# Side-chain changes in a minibinder against an SRPBCC family protein

The target was an SRPBCC family protein from the Terrabacteria group.

Target sequence: MVNYKISMDINKPINEVVSLYTNLGRMTEWEPGLKEIIETKGKLFNTGSEGVLVFHYQNQEMRMKTFVESNQLPKQITIIYEMMGTWNRCVNNFKQVNAITVWEMNVEFRFSKPTETPKEKFIEQTTSGMKLFKAFVEQN

Starting binder sequence: GIEEMLKLAKFLIKMLKLILASGVKGGWLPLIIIDIIKAIFSDVENYPDKEEYEKNKGILEEYKKEFNEVEKKILESS

Here is the predicted structure of the unmutated complex.
């Protein structure tokens, strides 16, 4: 099990940030490799809803299950991701400070077997992914 | 069986190579795939049927070498 927190400022108001974070039609613009999001239970991102994220790299497809554990937006949304026995819980906290949004992601990974990958690598990769969303939002 | 496990590991190694070749950086997906591959290798190495393990040991070592090369590039590029 690996746990960590990452905090990042986004130079946009909270409602704009949250609106884009949950915009299904635009997730493919900032999530690398994502081709499609399929709703499998309820409507994303309502609490208790489920979906499948479909990733493509060339002609190959990978699928990741997603489940919205709790939606308390604009302040917080908790999303669980699962693929092949690896489980990931992301608690996303948003707070408006003047004209910007402070975004904190609290991440918990659970693996089918103990991981040998250092925590620092998970932090680096998660930070890189968060920077992609930040850049997307800040580009207008 | 071991053959199916190794087929899945090979596919996942291919996916890592495709992710690396895409030039896209960011996100934790490659790290998940890396850990899944390592779990598969562990399951093969601890497979109860030792004759089946010995029959596939060569392929396992080939895939581990291929995986180590791509893992290094993924972890260094992040």
């Amino acid at each position: 099990m690996v746990n960590y927190k990452i905090s990042m400022d986004i130079n946009k108001p909270i409602n704009e940030v949250v609106s884009l974070y949950t915009n299904l039609g635009r997730m493919t613009e900032w999530e690398p490799g994502l081709k499609e999001i399929i709703e499998t239970k309820g409507k994303l991102f309502n609490t208790g809803s489920e979906g499948v994220l479909v990733f493509h790299y060339q002609n190959q497809e990978m699928r990741m299950k997603t489940f919205v554990e709790s939606n308390q937006l604009p302040k917080q949304i908790t999303i669980i991701y699962e693929m092949m026995g690896t489980w990931n819980r992301c608690v996303n906290n948003f707070k408006q400070v003047n004209a910007i949004t402070v975004w904190e992601m609290n991440v918990e990974f659970r693996f089918s077997k103990p991981t040998e990958t250092p925590k620092e690598k998970f932090i680096e990769q998660t930070t890189s992914g968060m920077k992609l969303f930040k850049a997307f939002v800040e580009q207008n | 069986g071991i053959e199916e496990m190794l087929k899945l590991a090979k596919f996942l190694i291919k996916m890592l190579k495709l992710i690396l070749a895409s030039g896209v950086k960011g996100g934790w997906l490659p790290l998940i795939i890396i850990d899944i591959i390592k779990a598969i290798f562990s399951d093969v190495e601890n497979y109860p049927d030792k004759e089946e393990y010995e029959k596939n040991k060569g392929i396992l070592e080939e895939y581990k070498k291929e995986f180590n090369e791509v893992e290094k590039k993924i972890l260094e590029s992040s």

All structures and binding effects described here are computational predictions, not measurements.

## Trp28Asn

Binder Trp28, in the loop before helix 2, lay against target Met64, Tyr81, Asn88, Phe109 and Thr126. With Trp28Asn, predicted binding came out stronger than for the starting design. Asparagine kept the Phe109 contact and hydrogen-bonded to Asn88 and Thr126, although binder Asp35 lost its bond to target Thr117. This partly polar site probably suited a small amide better than a bulky ring. The variant became the parent, the best design so far and the basis for further changes.

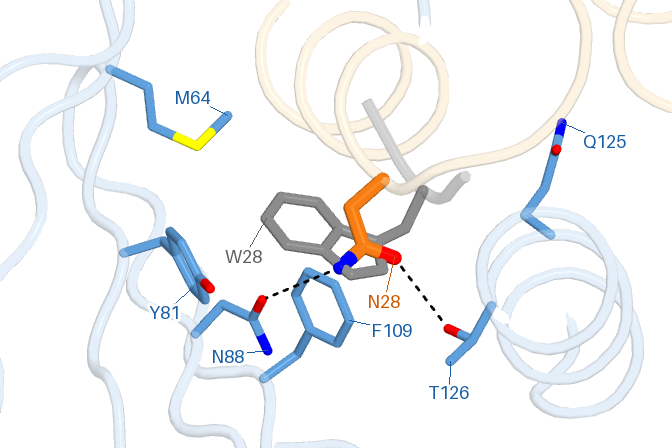
Trp28Asn near target Asn88, Phe109 and Thr126, with the old side chain gray, the new one orange and target residues blue. In every panel, a dashed line is a polar contact in that particular model; the text counts only contacts that most of the models share.

## Leu29Val

Binder Leu29, at the start of helix 2, touched target Phe55, Tyr57 and Met83. In the presence of Leu29Val, modelled binding appeared diminished. Valine still met both aromatic residues but not Met83, which also lost contact with binder Ile36. The shorter side chain may have underfilled this hydrophobic patch, a loss that new contacts from binder Ala21 and Val24 did not offset. Leu29 was retained.

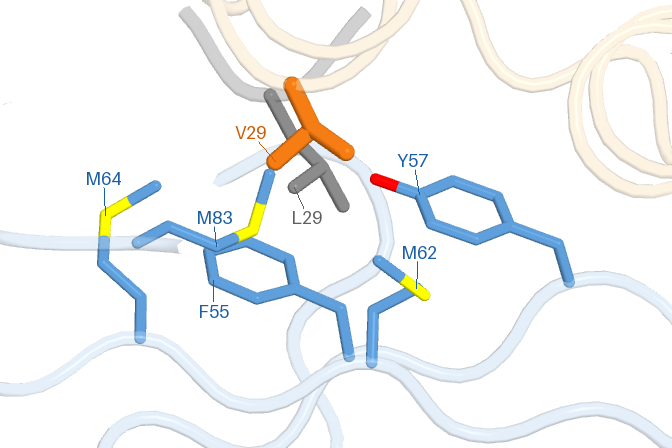
Leu29Val with target Phe55, Tyr57 and Met83.

## Leu29Tyr

The same leucine, lying against target Phe55, Tyr57 and Met83, was replaced by tyrosine. In predicted binding, the Leu29Tyr variant was severely impaired. The ring kept Phe55 but traded Tyr57 and Met83 for Met62 and Met64. Since both a smaller and a larger residue lost Met83, the site seemed to depend on leucine's size and shape. The parent was kept.

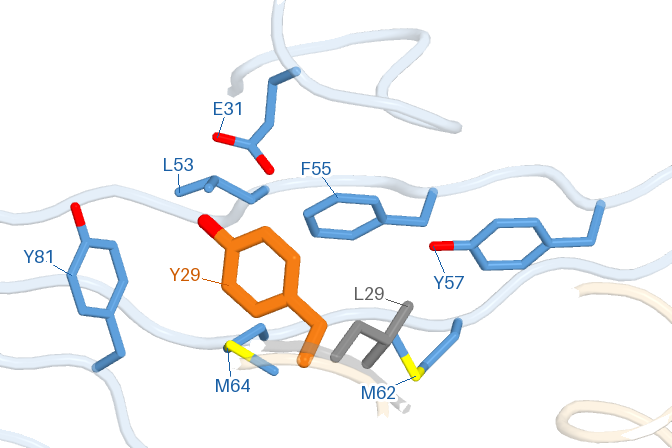
Leu29Tyr among target Phe55, Tyr57, Met62 and Met64.

## Ile36His

Binder Ile36, in helix 2, rested on target Met83 and Met84. Ile36His made little difference to computed binding. Histidine gave up Met83 but stayed against Met84 and hydrogen-bonded to its backbone, while binder Ile33 also reached Met84. These gains plausibly balanced the lost hydrophobic contact. The change was not carried forward.

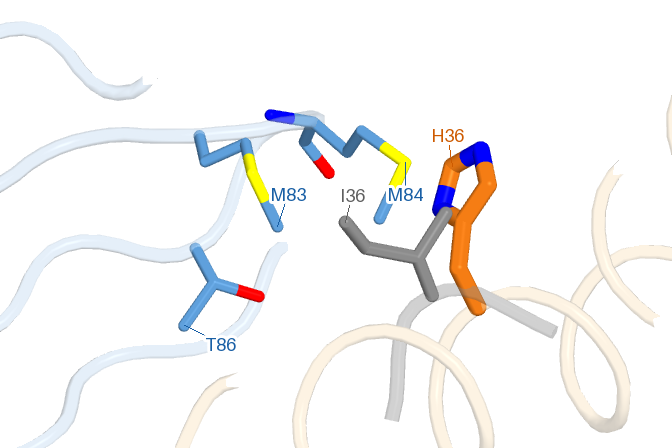
Ile36His beside target Met83, Met84 and Thr86.

## Leu31Lys

In the parent, Leu31 of helix 2 contacted target Phe109, Phe122 and Gln125. Predicted binding with Leu31Lys worsened sharply. The variant could not be placed reliably on the target, so its contacts were unknown. Burying a charge beside the phenylalanines would be costly, which may explain the result. Leucine stayed.

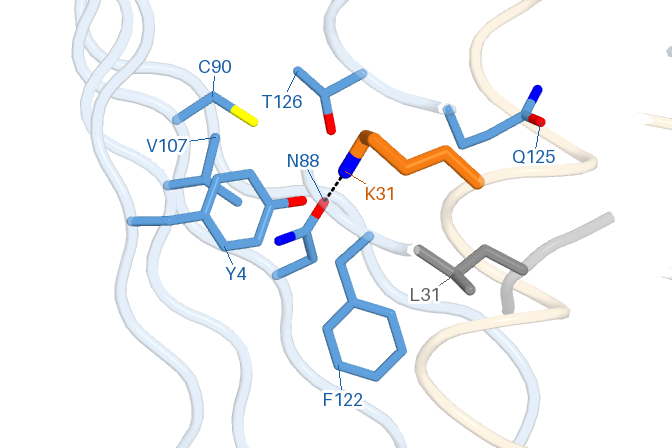
Leu31Lys with target Phe122, Gln125 and Thr126.

## Met5Leu

Binder Met5, early in helix 1, had no consistent contact with the target. With Met5Leu, predicted binding came out about equal to that of the parent. Leucine was likewise uninvolved, as might be expected of a conservative change outside the interface. It was not adopted.

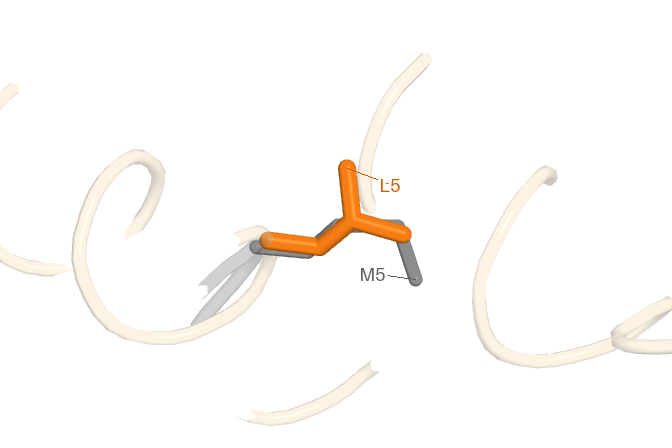
Met5Leu, with no target residue close enough to be shown.

## Leu31Phe/Ile74Gln

Binder Leu31 sat against target Phe109, Phe122 and Gln125, whereas Ile74 in helix 3 only grazed Gln125. In the presence of Leu31Phe/Ile74Gln, modelled binding appeared greatly diminished. Phe31 kept Phe122 and Gln125 and reached Thr117 and Lys121, but lost Phe109; Gln74 remained peripheral. The ring may have fitted poorly, or glutamine may have disturbed the binder's own packing. The effects could not be separated, and neither change was kept.

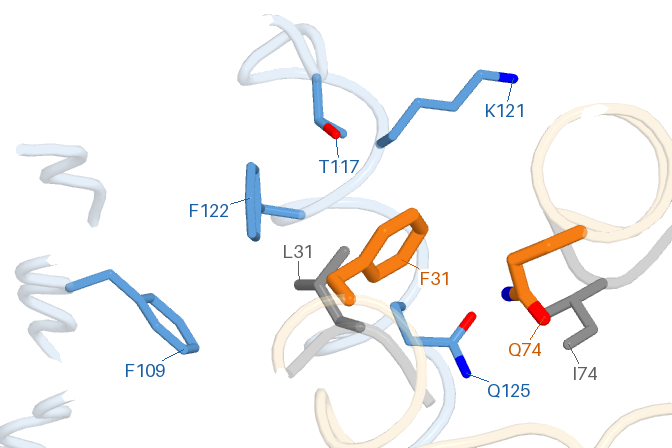
Leu31Phe/Ile74Gln near target Phe109, Lys121, Phe122 and Gln125.

## Ile32Val

Binder Ile32, in helix 2, touched target Met64, Met83, Thr86 and Phe109. The Ile32Val variant was improved in predicted binding. Valine kept only Thr86 and Phe109, so added contact did not account for the gain. Removing a methyl group may have relieved crowding while preserving a branched hydrophobic side chain. This variant became the parent.

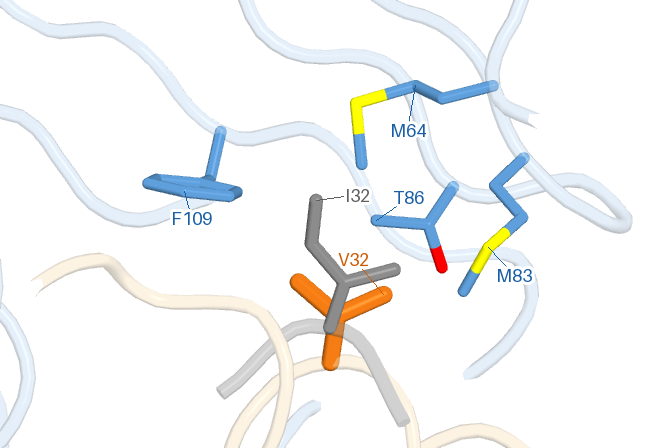
Ile32Val with target Met64, Met83, Thr86 and Phe109.

## Leu75Phe

Binder Leu75, near the end of helix 3, lay against target Lys121 and hydrogen-bonded to it through the backbone. Leu75Phe hurt computed binding. Phenylalanine touched Lys121 and Thr117, but the hydrogen bond disappeared. Binder Leu29 also lost target Met83, Leu31 lost Lys121, and Lys38 lost its salt bridge to Glu116. Although helix 1 gained contacts, the larger ring probably disturbed the seating of helix 2. Leu75 was retained.

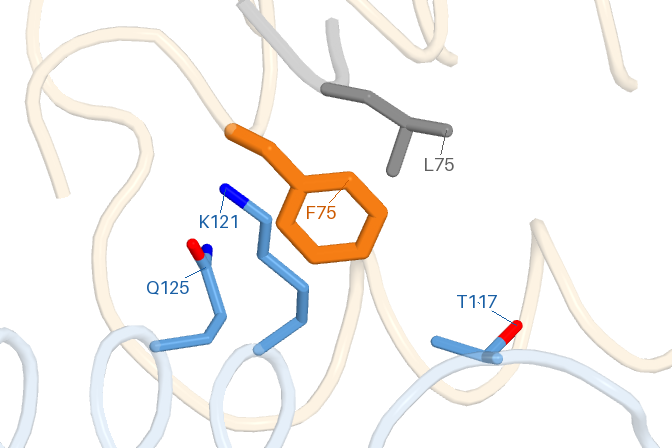
Leu75Phe beside target Thr117, Lys121 and Gln125.

## Leu8Ile/Asn28Tyr

Binder Leu8, in helix 1, brushed target Met84, while Asn28 touched target Phe109 and hydrogen-bonded to Thr126. Predicted binding with Leu8Ile/Asn28Tyr worsened. Ile8 remained marginal, and Tyr28 contacted Phe109 and hydrogen-bonded to Asn88 but not Thr126. A penalty for aromatic bulk at position 28 would agree with the tryptophan result, although Leu8Ile could have contributed. Both changes were dropped.

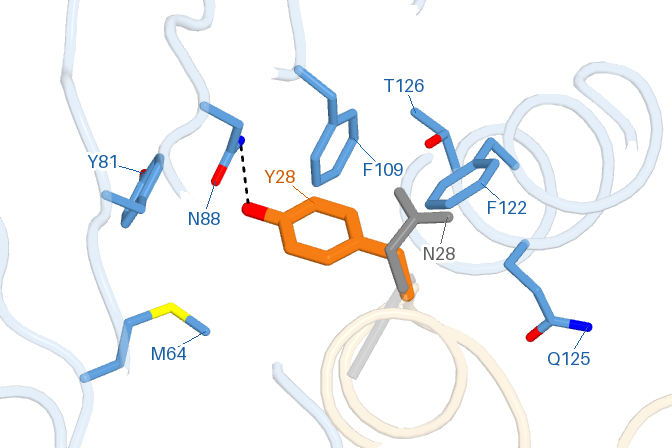
Asn28Tyr among target Asn88, Phe109 and Thr126.

## Leu18Gln/Lys38Leu

Binder Leu18, in helix 1, contacted target Gln58 and Gln60, and Lys38 in helix 2 formed a salt bridge with target Glu116. With Leu18Gln/Lys38Leu, predicted binding came out far weaker than for the parent. Gln18 kept only Gln60, and Leu38 merely skimmed Thr117. The binder shifted on the target, its Lys14 losing Gln60, Met15 losing Tyr57 and Leu31 losing Lys121, while new contacts formed near the end of helix 1. The lost charge pair, the reduced nonpolar packing or both could have been responsible. The parent was kept.

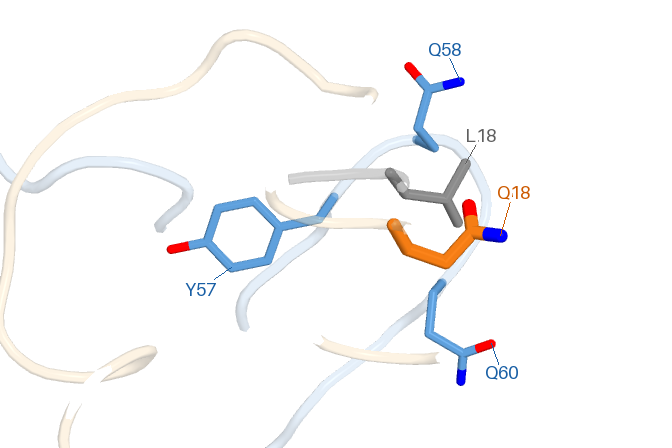
Leu18Gln with target Tyr57, Gln58 and Gln60.

## Gly27Lys

Binder Gly27, in the loop, made a backbone-to-backbone hydrogen bond with target Gln125. In the presence of Gly27Lys, modelled binding appeared essentially unaffected. Lysine lacked that bond but formed a salt bridge with target Glu31, so one polar interaction apparently compensated for the other. Glycine was retained.

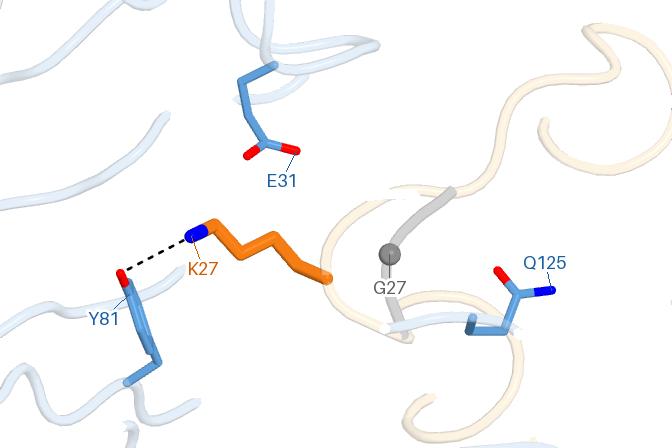
Gly27Lys near target Glu31, Tyr81 and Gln125.

## Asp35Asn/Glu69Lys

Binder Asp35, in helix 2, lay against target Phe111 and Thr115 and hydrogen-bonded to Thr115 and Thr117. Binder Glu69, in helix 3, had no persistent target contact. Predicted binding of the Asp35Asn/Glu69Lys variant was improved. Asn35 preserved the hydrogen bonds and the Phe111 contact, and Lys69 stayed out of the interface. A neutral amide may have been easier to bury than a carboxylate near target Glu116, but Lys69 could also have acted through overall charge or helix stability. Both changes entered the parent, with neither tested alone.

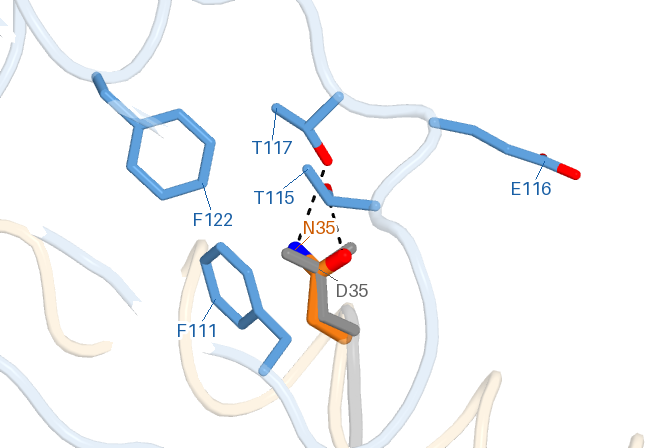
Asp35Asn with target Phe111, Thr115, Glu116 and Thr117.

## Pro30Asp

Binder Pro30, in the first turn of helix 2, did not consistently engage the target. Pro30Asp helped computed binding. Aspartate hydrogen-bonded to target Gln125, as did the backbone of binder Gly27 in an added interaction. Binder Leu18 and Ser22 reached target Tyr57, while Ser78 lost a bond to target Glu124. The gain probably reflected better anchoring at Gln125, and aspartate is also generally well suited to the start of a helix. This variant became the parent.

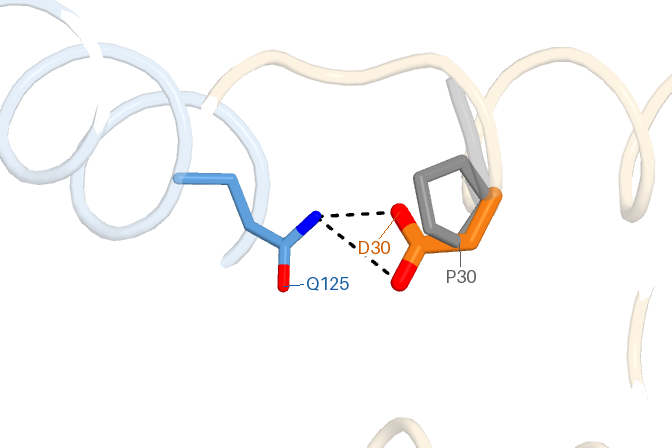
Pro30Asp beside target Gln125.

## Asn35Lys

Binder Asn35 touched target Phe111 and hydrogen-bonded to Thr115 and Thr117. Predicted binding with Asn35Lys worsened greatly. No dependable bound arrangement emerged. Aspartate and asparagine had both reached the threonines with short side chains, so lysine was probably too long, and its charge poorly accommodated. Asn35 stayed.

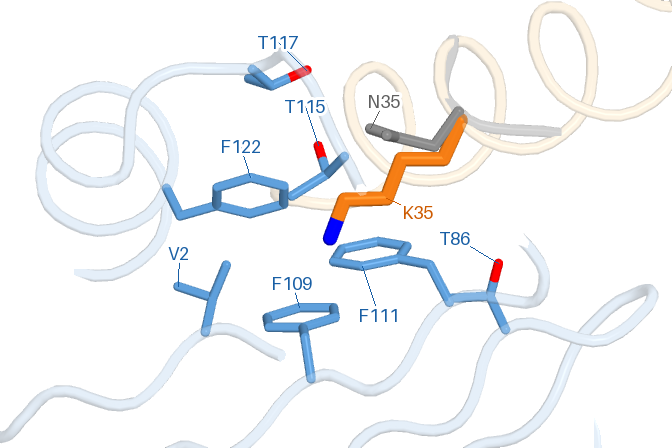
Asn35Lys, laid onto the parent's pose, with target Phe111, Thr115 and Thr117.

## Phe11Met/Lys25Ser

Binder Phe11, in helix 1, rested on target Met62, and Lys25 in the loop lightly touched target Gln125, Ser128 and Leu132. With Phe11Met/Lys25Ser, predicted binding came out much weaker than for the parent. Met11 lost Met62 and only brushed Gln60, while Ser25 remained peripheral. Binder Met15 gained target Glu61, but Gly27 lost its backbone hydrogen bonds to target Gln125. Poorer helix packing or an altered loop could each have contributed, and neither change was kept.

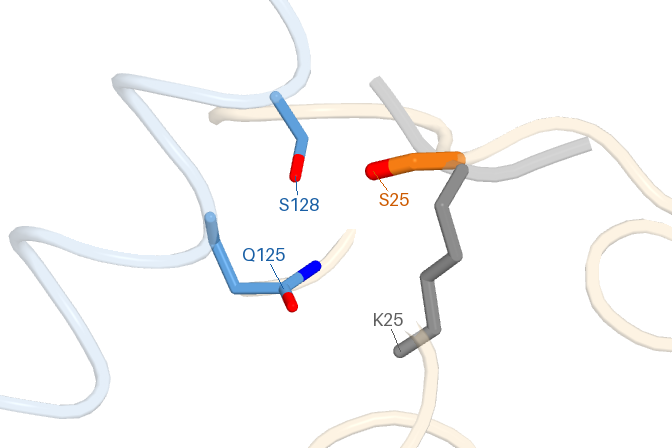
Lys25Ser near target Gln125 and Ser128.

## Final design

The best design carried Trp28Asn/Pro30Asp/Ile32Val/Asp35Asn/Glu69Lys. It was predicted to bind far better than the starting design, with a confidently modelled interface.

Final binder sequence: GIEEMLKLAKFLIKMLKLILASGVKGGNLDLVIINIIKAIFSDVENYPDKEEYEKNKGILEEYKKEFNKVEKKILESS

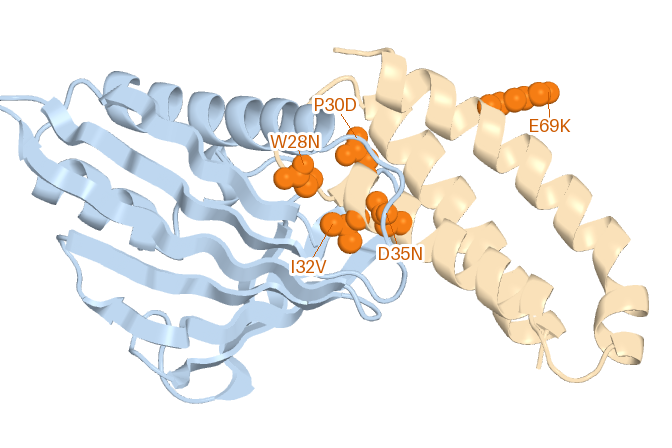
The final complex, with the target pale blue, the binder pale orange and side chains that differ from the start as orange spheres.

## What the predictions favor

The predictions favored a hydrophobic helix 2 face of closely matched size: binder Leu29 against target Phe55 and Met83, Leu31 against Phe122, and Val32 against Met83 and Thr86. Short polar side chains were preferred alongside it, with binder Asn28 bonding to target Thr126 and Asp30 to Gln125. Binder Asn35, adopted together with Lys69, bonded to target Thr115 and Thr117.

In helix 1, binder Phe11, Met15 and Leu18 covered the target patch around Tyr57, Gln60 and Met62. Binder Lys38 and Asp43 paired with target Glu116 and Lys113, and Leu75 held Lys121. None of these helix 1 or charged residues was changed alone, so their individual importance remained uncertain.

Lysine at binder positions 31 or 35, valine or tyrosine at 29, and phenylalanine at 75 were disfavored, as were, less certainly, aromatic rings at 28 and 31. Positions 5, 27 and 36 tolerated the changes tried. Overall, the predictions favored good fit and well-placed hydrogen bonds over larger side chains.